A binder for this site has to cover a patch of greasy and aromatic side chains while also coping with the charged ones around it. Burying nonpolar surface is generally rewarding, but stripping water from a polar group is costly unless that group finds a new partner. The target is a TfoX N-terminal domain-containing protein from Paenibacillus, and the design is a 93-residue minibinder. Every structure and binding change here is computed, the work of a model judging predicted interfaces, and none is measured.

Target sequence: MLYIGKLCLKYEGKAFASFFEEEMVFKLSGAPHANALQLAGAQLFDPSGKKRPMKDWVQVPYAHVESWMDYAEAALNQLREAGA

Starting binder: NNEFISDREQLRRAFLLTALVGELFALVGEGNESEDVKEIIKGFEELVKLPKSEELAKLEEIKEEAKKRLKKVSDKDIDKAFERMRVIVKAFQ

The binder faces the target with helices 1 and 4. Swaps always refer to binder residues. Each mutant is made from, and compared with, the reference: the best design so far, initially the starting binder.

Is V87F an upgrade?

Prediction: No, a downgrade in expected binding. V87, on helix 4, rests against the target's Y62. Phenylalanine might seem a natural partner for a tyrosine, yet the new ring only grazes it. Binder I88 gains contact with target V65, while binder E23 loses its packing against target E22. The compact valine probably fits this spot better than a large ring.

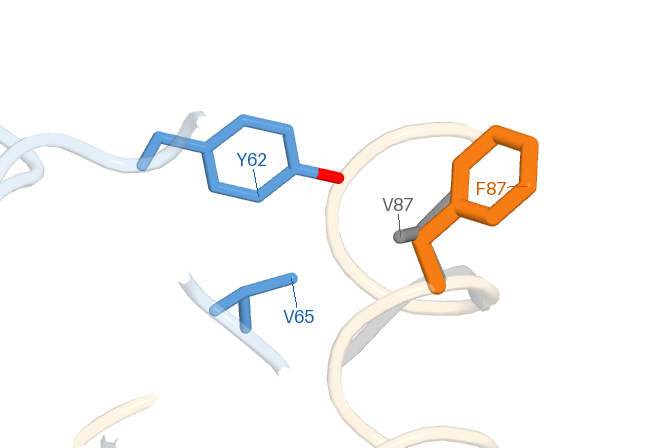
V87F beside target Y62 and V65, with the old side chain in gray, the new one in orange and target residues in blue. Throughout, dashed lines are the polar contacts of just the one model drawn; the text goes by what most predictions agree on, which may be fewer bonds.

Would R84Q hurt how this binder sticks to the target?

Prediction: Yes, it is expected to hurt badly. R84, on helix 4, forms a salt bridge with target E22, hydrogen-bonds to that residue's backbone, and lies against both E22 and target Y62. Glutamine keeps only a backbone hydrogen bond with Y62, and binder I88 also loses touch with target W68. Although polar, glutamine is shorter and uncharged, so it apparently cannot stand in for arginine.

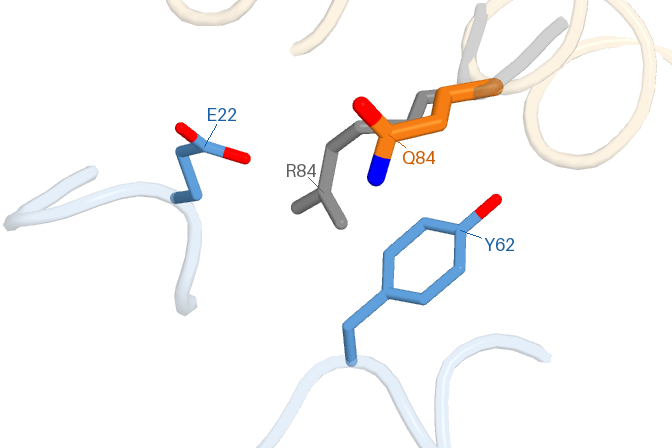
R84Q with target E22 and Y62.

How would you characterise the effect of R84L on binding?

Prediction: Strongly unfavourable; modelled binding suffers greatly. Leucine preserves both the packing and the backbone hydrogen bond with target Y62. However, all of this position's interactions with target E22 vanish, and binder A26 loses E22 as well. Holding Y62 is evidently insufficient, which points to the pairing with E22 as arginine's main contribution.

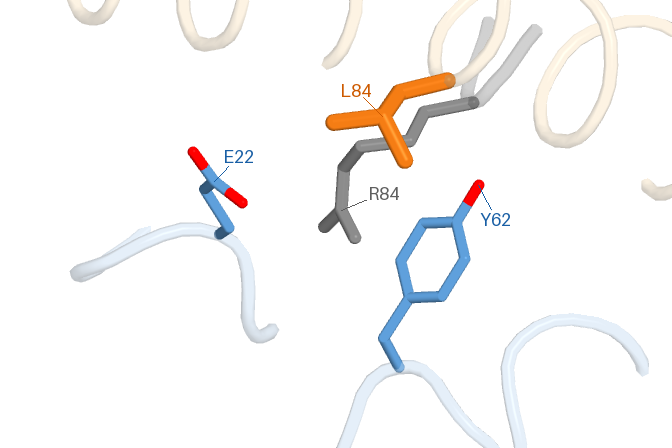
R84L with target E22 and Y62.

Does R12I count as an upgrade?

Prediction: No, the model makes it a downgrade. Arginine and isoleucine at this helix 1 position both lean on target M69. The losses appear elsewhere: binder R8 gives up its salt bridge with target D70, and binder F92 parts from M69. The swap may unsettle its neighbours, and it also removes positive charge near an acidic stretch of the target.

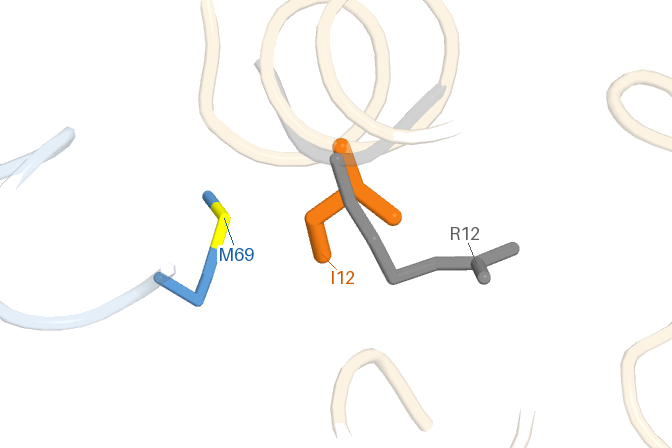
R12I with target M69.

Would E83I+R84V weaken the binder's hold?

Prediction: Yes, it is predicted to do serious harm. On helix 4, E83 only brushes target Y62, whereas R84 engages both Y62 and target E22. Neither replacement keeps a lasting contact. Packing also disappears between binder E23 and target E22, and between binder I88 and target W68. Losing arginine is the likely cause, given the earlier swaps there, but the share due to E83I is unknown.

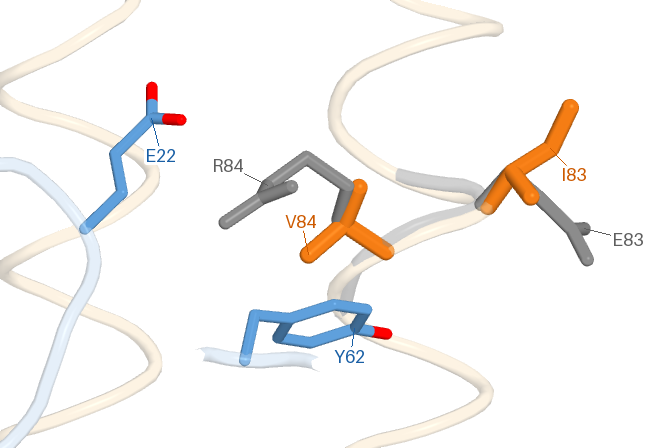
E83I+R84V with target E22 and Y62.

What effect does D7M have on binding?

Prediction: Neutral; computed binding is essentially unaltered. D7, early in helix 1, makes a salt bridge with target R80. Methionine exchanges that for nonpolar contact with target L76. The two interactions may be of similar worth, or both may matter little at the rim of the site. The reference keeps D7.

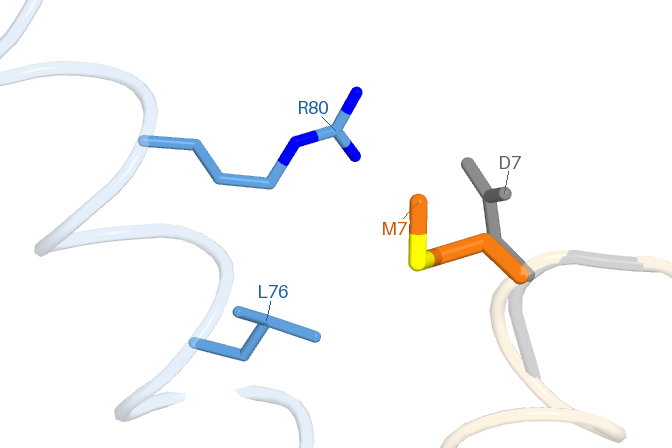
D7M with target L76 and R80.

Is V21Q an upgrade?

Prediction: No, more of a sidegrade in the model. V21, on helix 1, sits against L7 in a target loop, and glutamine scarcely reaches that leucine. Binder T18 and F25 also cover L7, which may explain why loosening this contact costs so little. Valine stays.

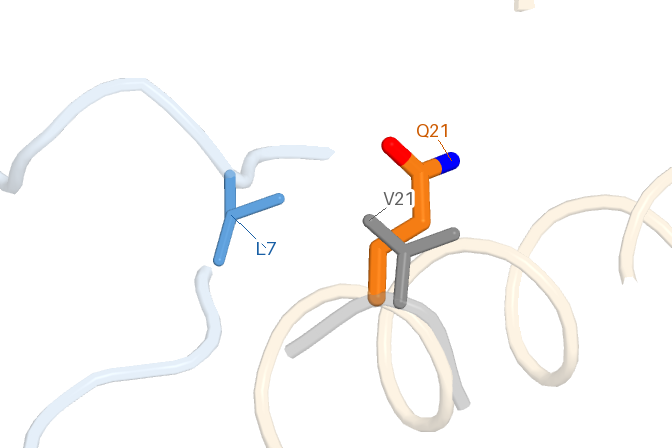
V21Q with target L7.

Would T18V hurt the binder's grip on the target?

Prediction: No, it should help, actually. T18, on helix 1, touches target L7. Valine has nearly the same shape, with a methyl group in place of the hydroxyl, and it meets both L7 and target L9. A wholly nonpolar side chain plausibly suits these leucines better, since there is no hydroxyl to strip of water. The T18V mutant becomes the reference.

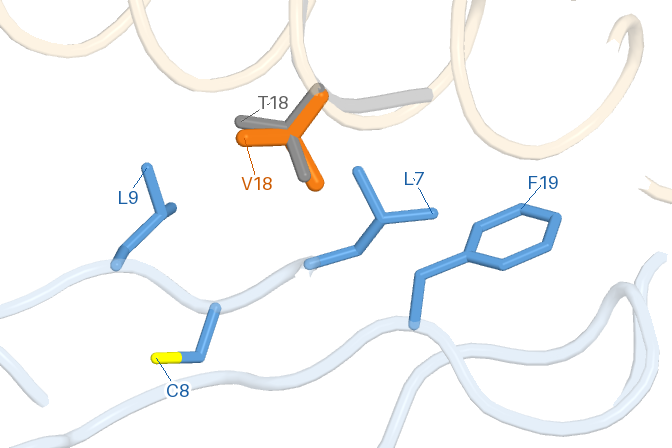
T18V with target L7, C8, L9 and F19.

How would you describe the effect of V18E+R84Y on binding?

Prediction: Very unfavourable; expected binding falls sharply. Glutamate at 18 touches target C8 and L9 but abandons L7, bringing a charge to a greasy surface. Tyrosine at 84 lies against target E22 without the salt bridge, and loses Y62. Binder F15 gains target A17, but binder L11, E23 and A26 lose target L76, F19 and E22, respectively. Either swap could be damaging, and this mutant cannot separate them.

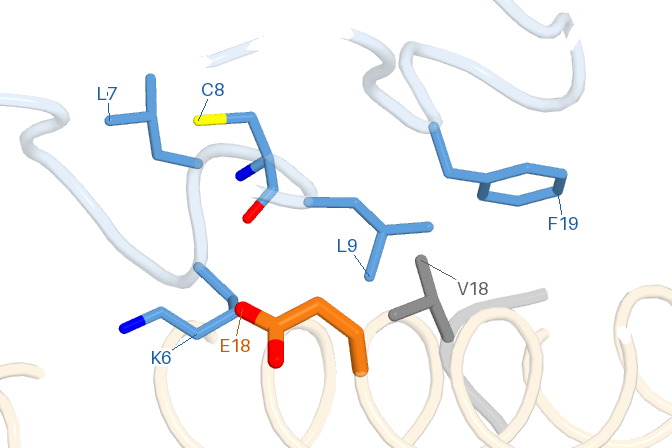
The V18E swap with target K6, L7, C8, L9 and F19.

Is R8E+A26S an upgrade?

Prediction: No, a downgrade for modelled binding. Both positions are on helix 1. R8 lies along target M69 and E73 and forms a salt bridge with the latter; glutamate loses these contacts and puts negative charge near E73. Serine at 26 touches target E22 just as alanine does, although binder E23 loses its packing there. Charge repulsion is the likelier culprit, but neither swap is tested alone.

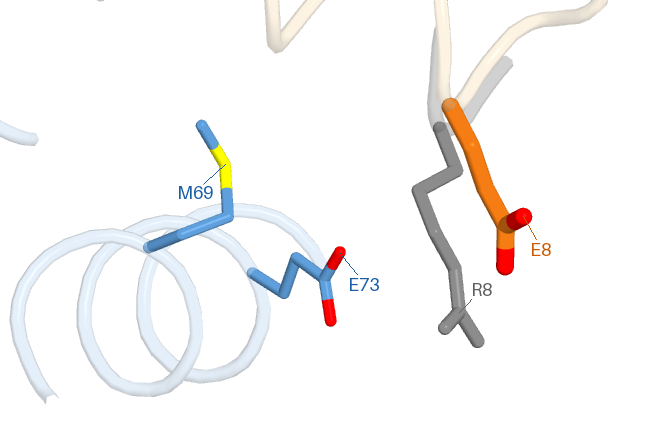
The R8E swap with target M69 and E73.

Would V18N hurt how well the binder sticks?

Prediction: Yes, it is predicted to hurt a great deal. Asparagine stays against target L7 and even hydrogen-bonds to its backbone, but lets go of target L9. Binder E23 also slips off target E22. The new bond seemingly cannot repay the cost of placing an amide among leucines. This fits the preference for valine over threonine, and the reference keeps V18.

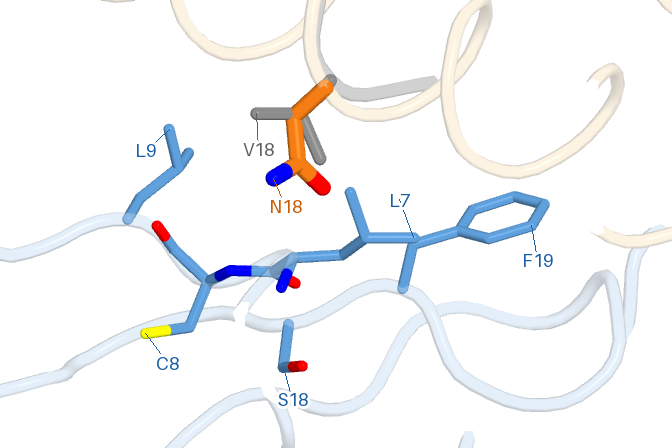
V18N with target L7, C8, L9, S18 and F19.

How does E33K affect binding?

Prediction: Neutrally, with no real change expected. Position 33 lies in a binder loop, where neither glutamate nor lysine makes a persistent contact with the target. Reversing a charge probably matters little when it has no close partner. The swap is left behind.

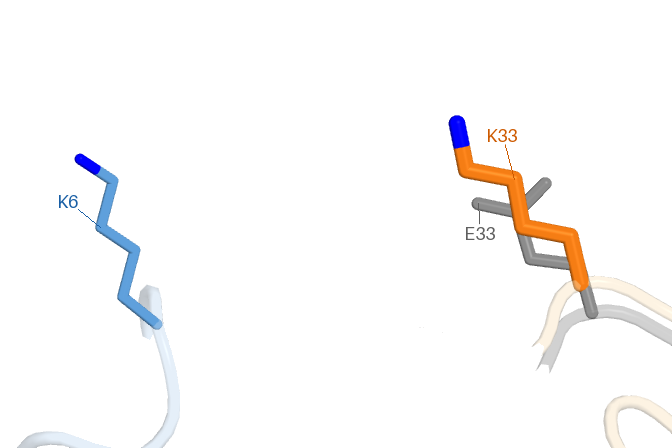
E33K with target K6.

Is A19T an upgrade?

Prediction: Yes, an upgrade in computed binding. In the reference, A19 on helix 1 only skims target F19. Threonine settles against that ring and also reaches target W68. Its small branched side chain appears to fill space that alanine leaves open, and no hydrogen bond to the target is seen for its hydroxyl. The reference now carries T18V+A19T.

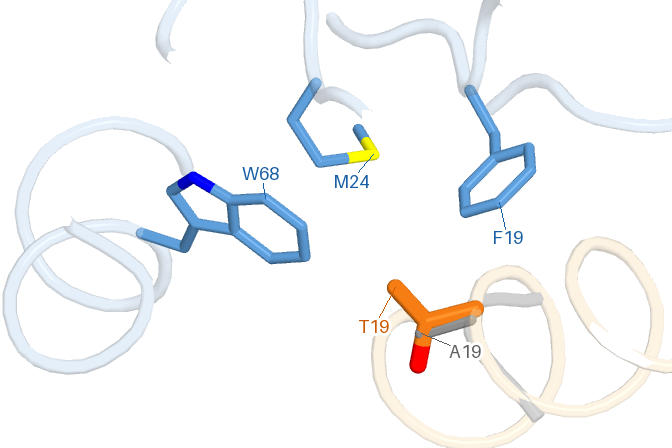
A19T with target F19, M24 and W68.

Would F15L+V73Y hurt binding?

Prediction: No, the pair should actually help. F15, on helix 1, nestles among target L9, M24, F26, W68, M69 and A72. Leucine drops F26 and A72 but retains the rest. Position 73, in a binder loop, has no stable target contact as either valine or tyrosine. The contacts do not explain the gain. Leucine may fit more comfortably, or tyrosine may act through the binder's fold, so neither can take the credit alone. Both join the reference.

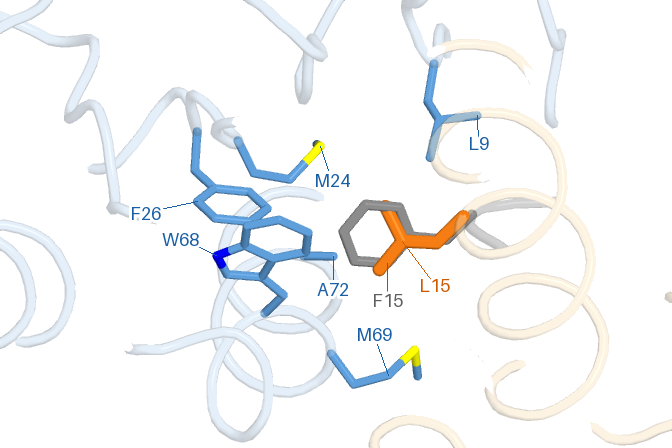
The F15L swap with target L9, M24, F26, W68, M69 and A72.

How would you characterise the effect of G22F?

Prediction: Strongly unfavourable; binding is expected to suffer heavily. G22, on helix 1, hardly touches target L7 and F19. Phenylalanine presses on both, and binder E30 gains target G5. However, binder L15 loses target W68, and binder T19 loses target M24 and W68. The ring probably acts as a wedge, lifting the helix away from the heart of the patch.

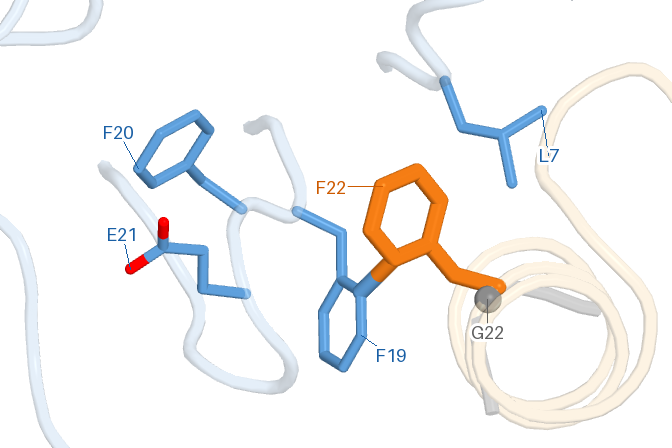
G22F with target L7, F19, F20 and E21.

Is L11V an upgrade?

Prediction: No, the model sees a sidegrade. L11, on helix 1, touches target F16, M69, A72, E73 and L76, while the shorter valine reaches only A72. The contacts leave it unclear why so much packing can go with so little effect. Leucine remains in the reference.

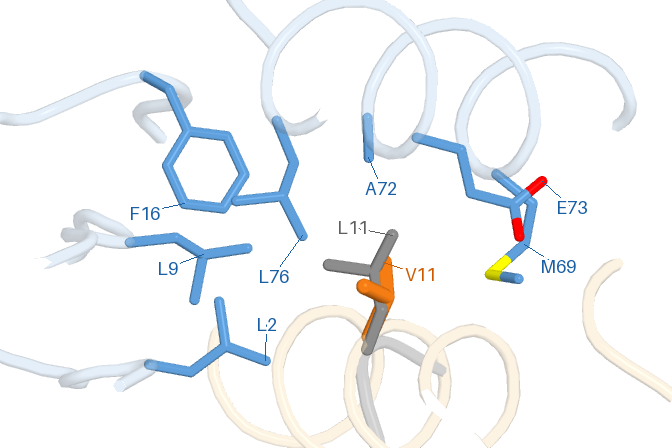
L11V with target L2, L9, F16, M69, A72, E73 and L76.

Would A14N hurt how this binder sticks to the target?

Prediction: No, likely no real effect. Alanine and asparagine at this helix 1 position both just brush target L9. The amide can presumably stay in water here, unlike one at the more closely packed position 18. The reference is unchanged.

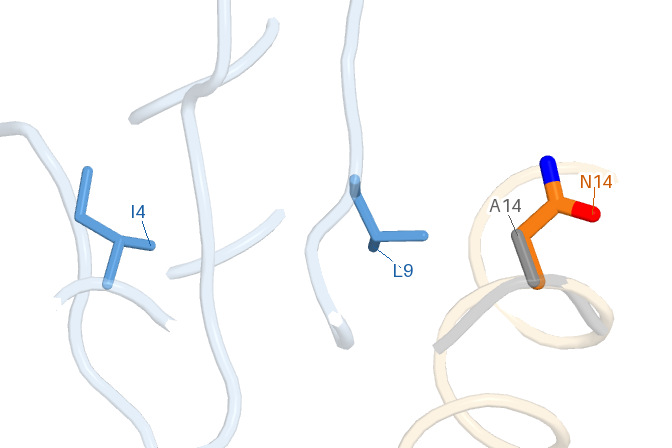
A14N with target I4 and L9.

The best design overall carries F15L+T18V+A19T+V73Y. It is predicted to bind far better than the starting binder, and its interface is modelled with confidence.

Final binder: NNEFISDREQLRRALLLVTLVGELFALVGEGNESEDVKEIIKGFEELVKLPKSEELAKLEEIKEEAKKRLKKYSDKDIDKAFERMRVIVKAFQ

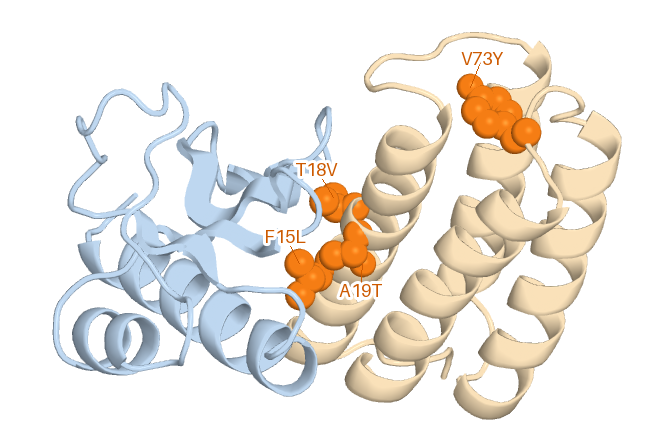
The final complex, with the target in pale blue, the binder in pale orange and the side chains that differ from the start as orange spheres.

The predictions favour modest, well-fitted side chains along the middle of binder helix 1: valine at 18 against target L7 and L9, and threonine at 19 against target F19, M24 and W68. Leucine at 15 suits the nonpolar centre, though it is only tested alongside V73Y. On helix 4, valine is preferred to phenylalanine at 87 beside target Y62, while binder I88, A91 and F92 supply further packing that is not tested directly.

At the acidic edges, the predictions favour arginine, above all at binder 84, opposite target E22, where every mutant that replaces it fares far worse. They also support keeping binder R12 and, less certainly, R8 near target D70 and E73. Binder positions 7, 11, 14, 21 and 33 tolerate the swaps tried. What the model discourages is a strongly polar side chain at 18, a bulky ring at 22 or 87, and the loss of positive charge facing the target's acidic residues.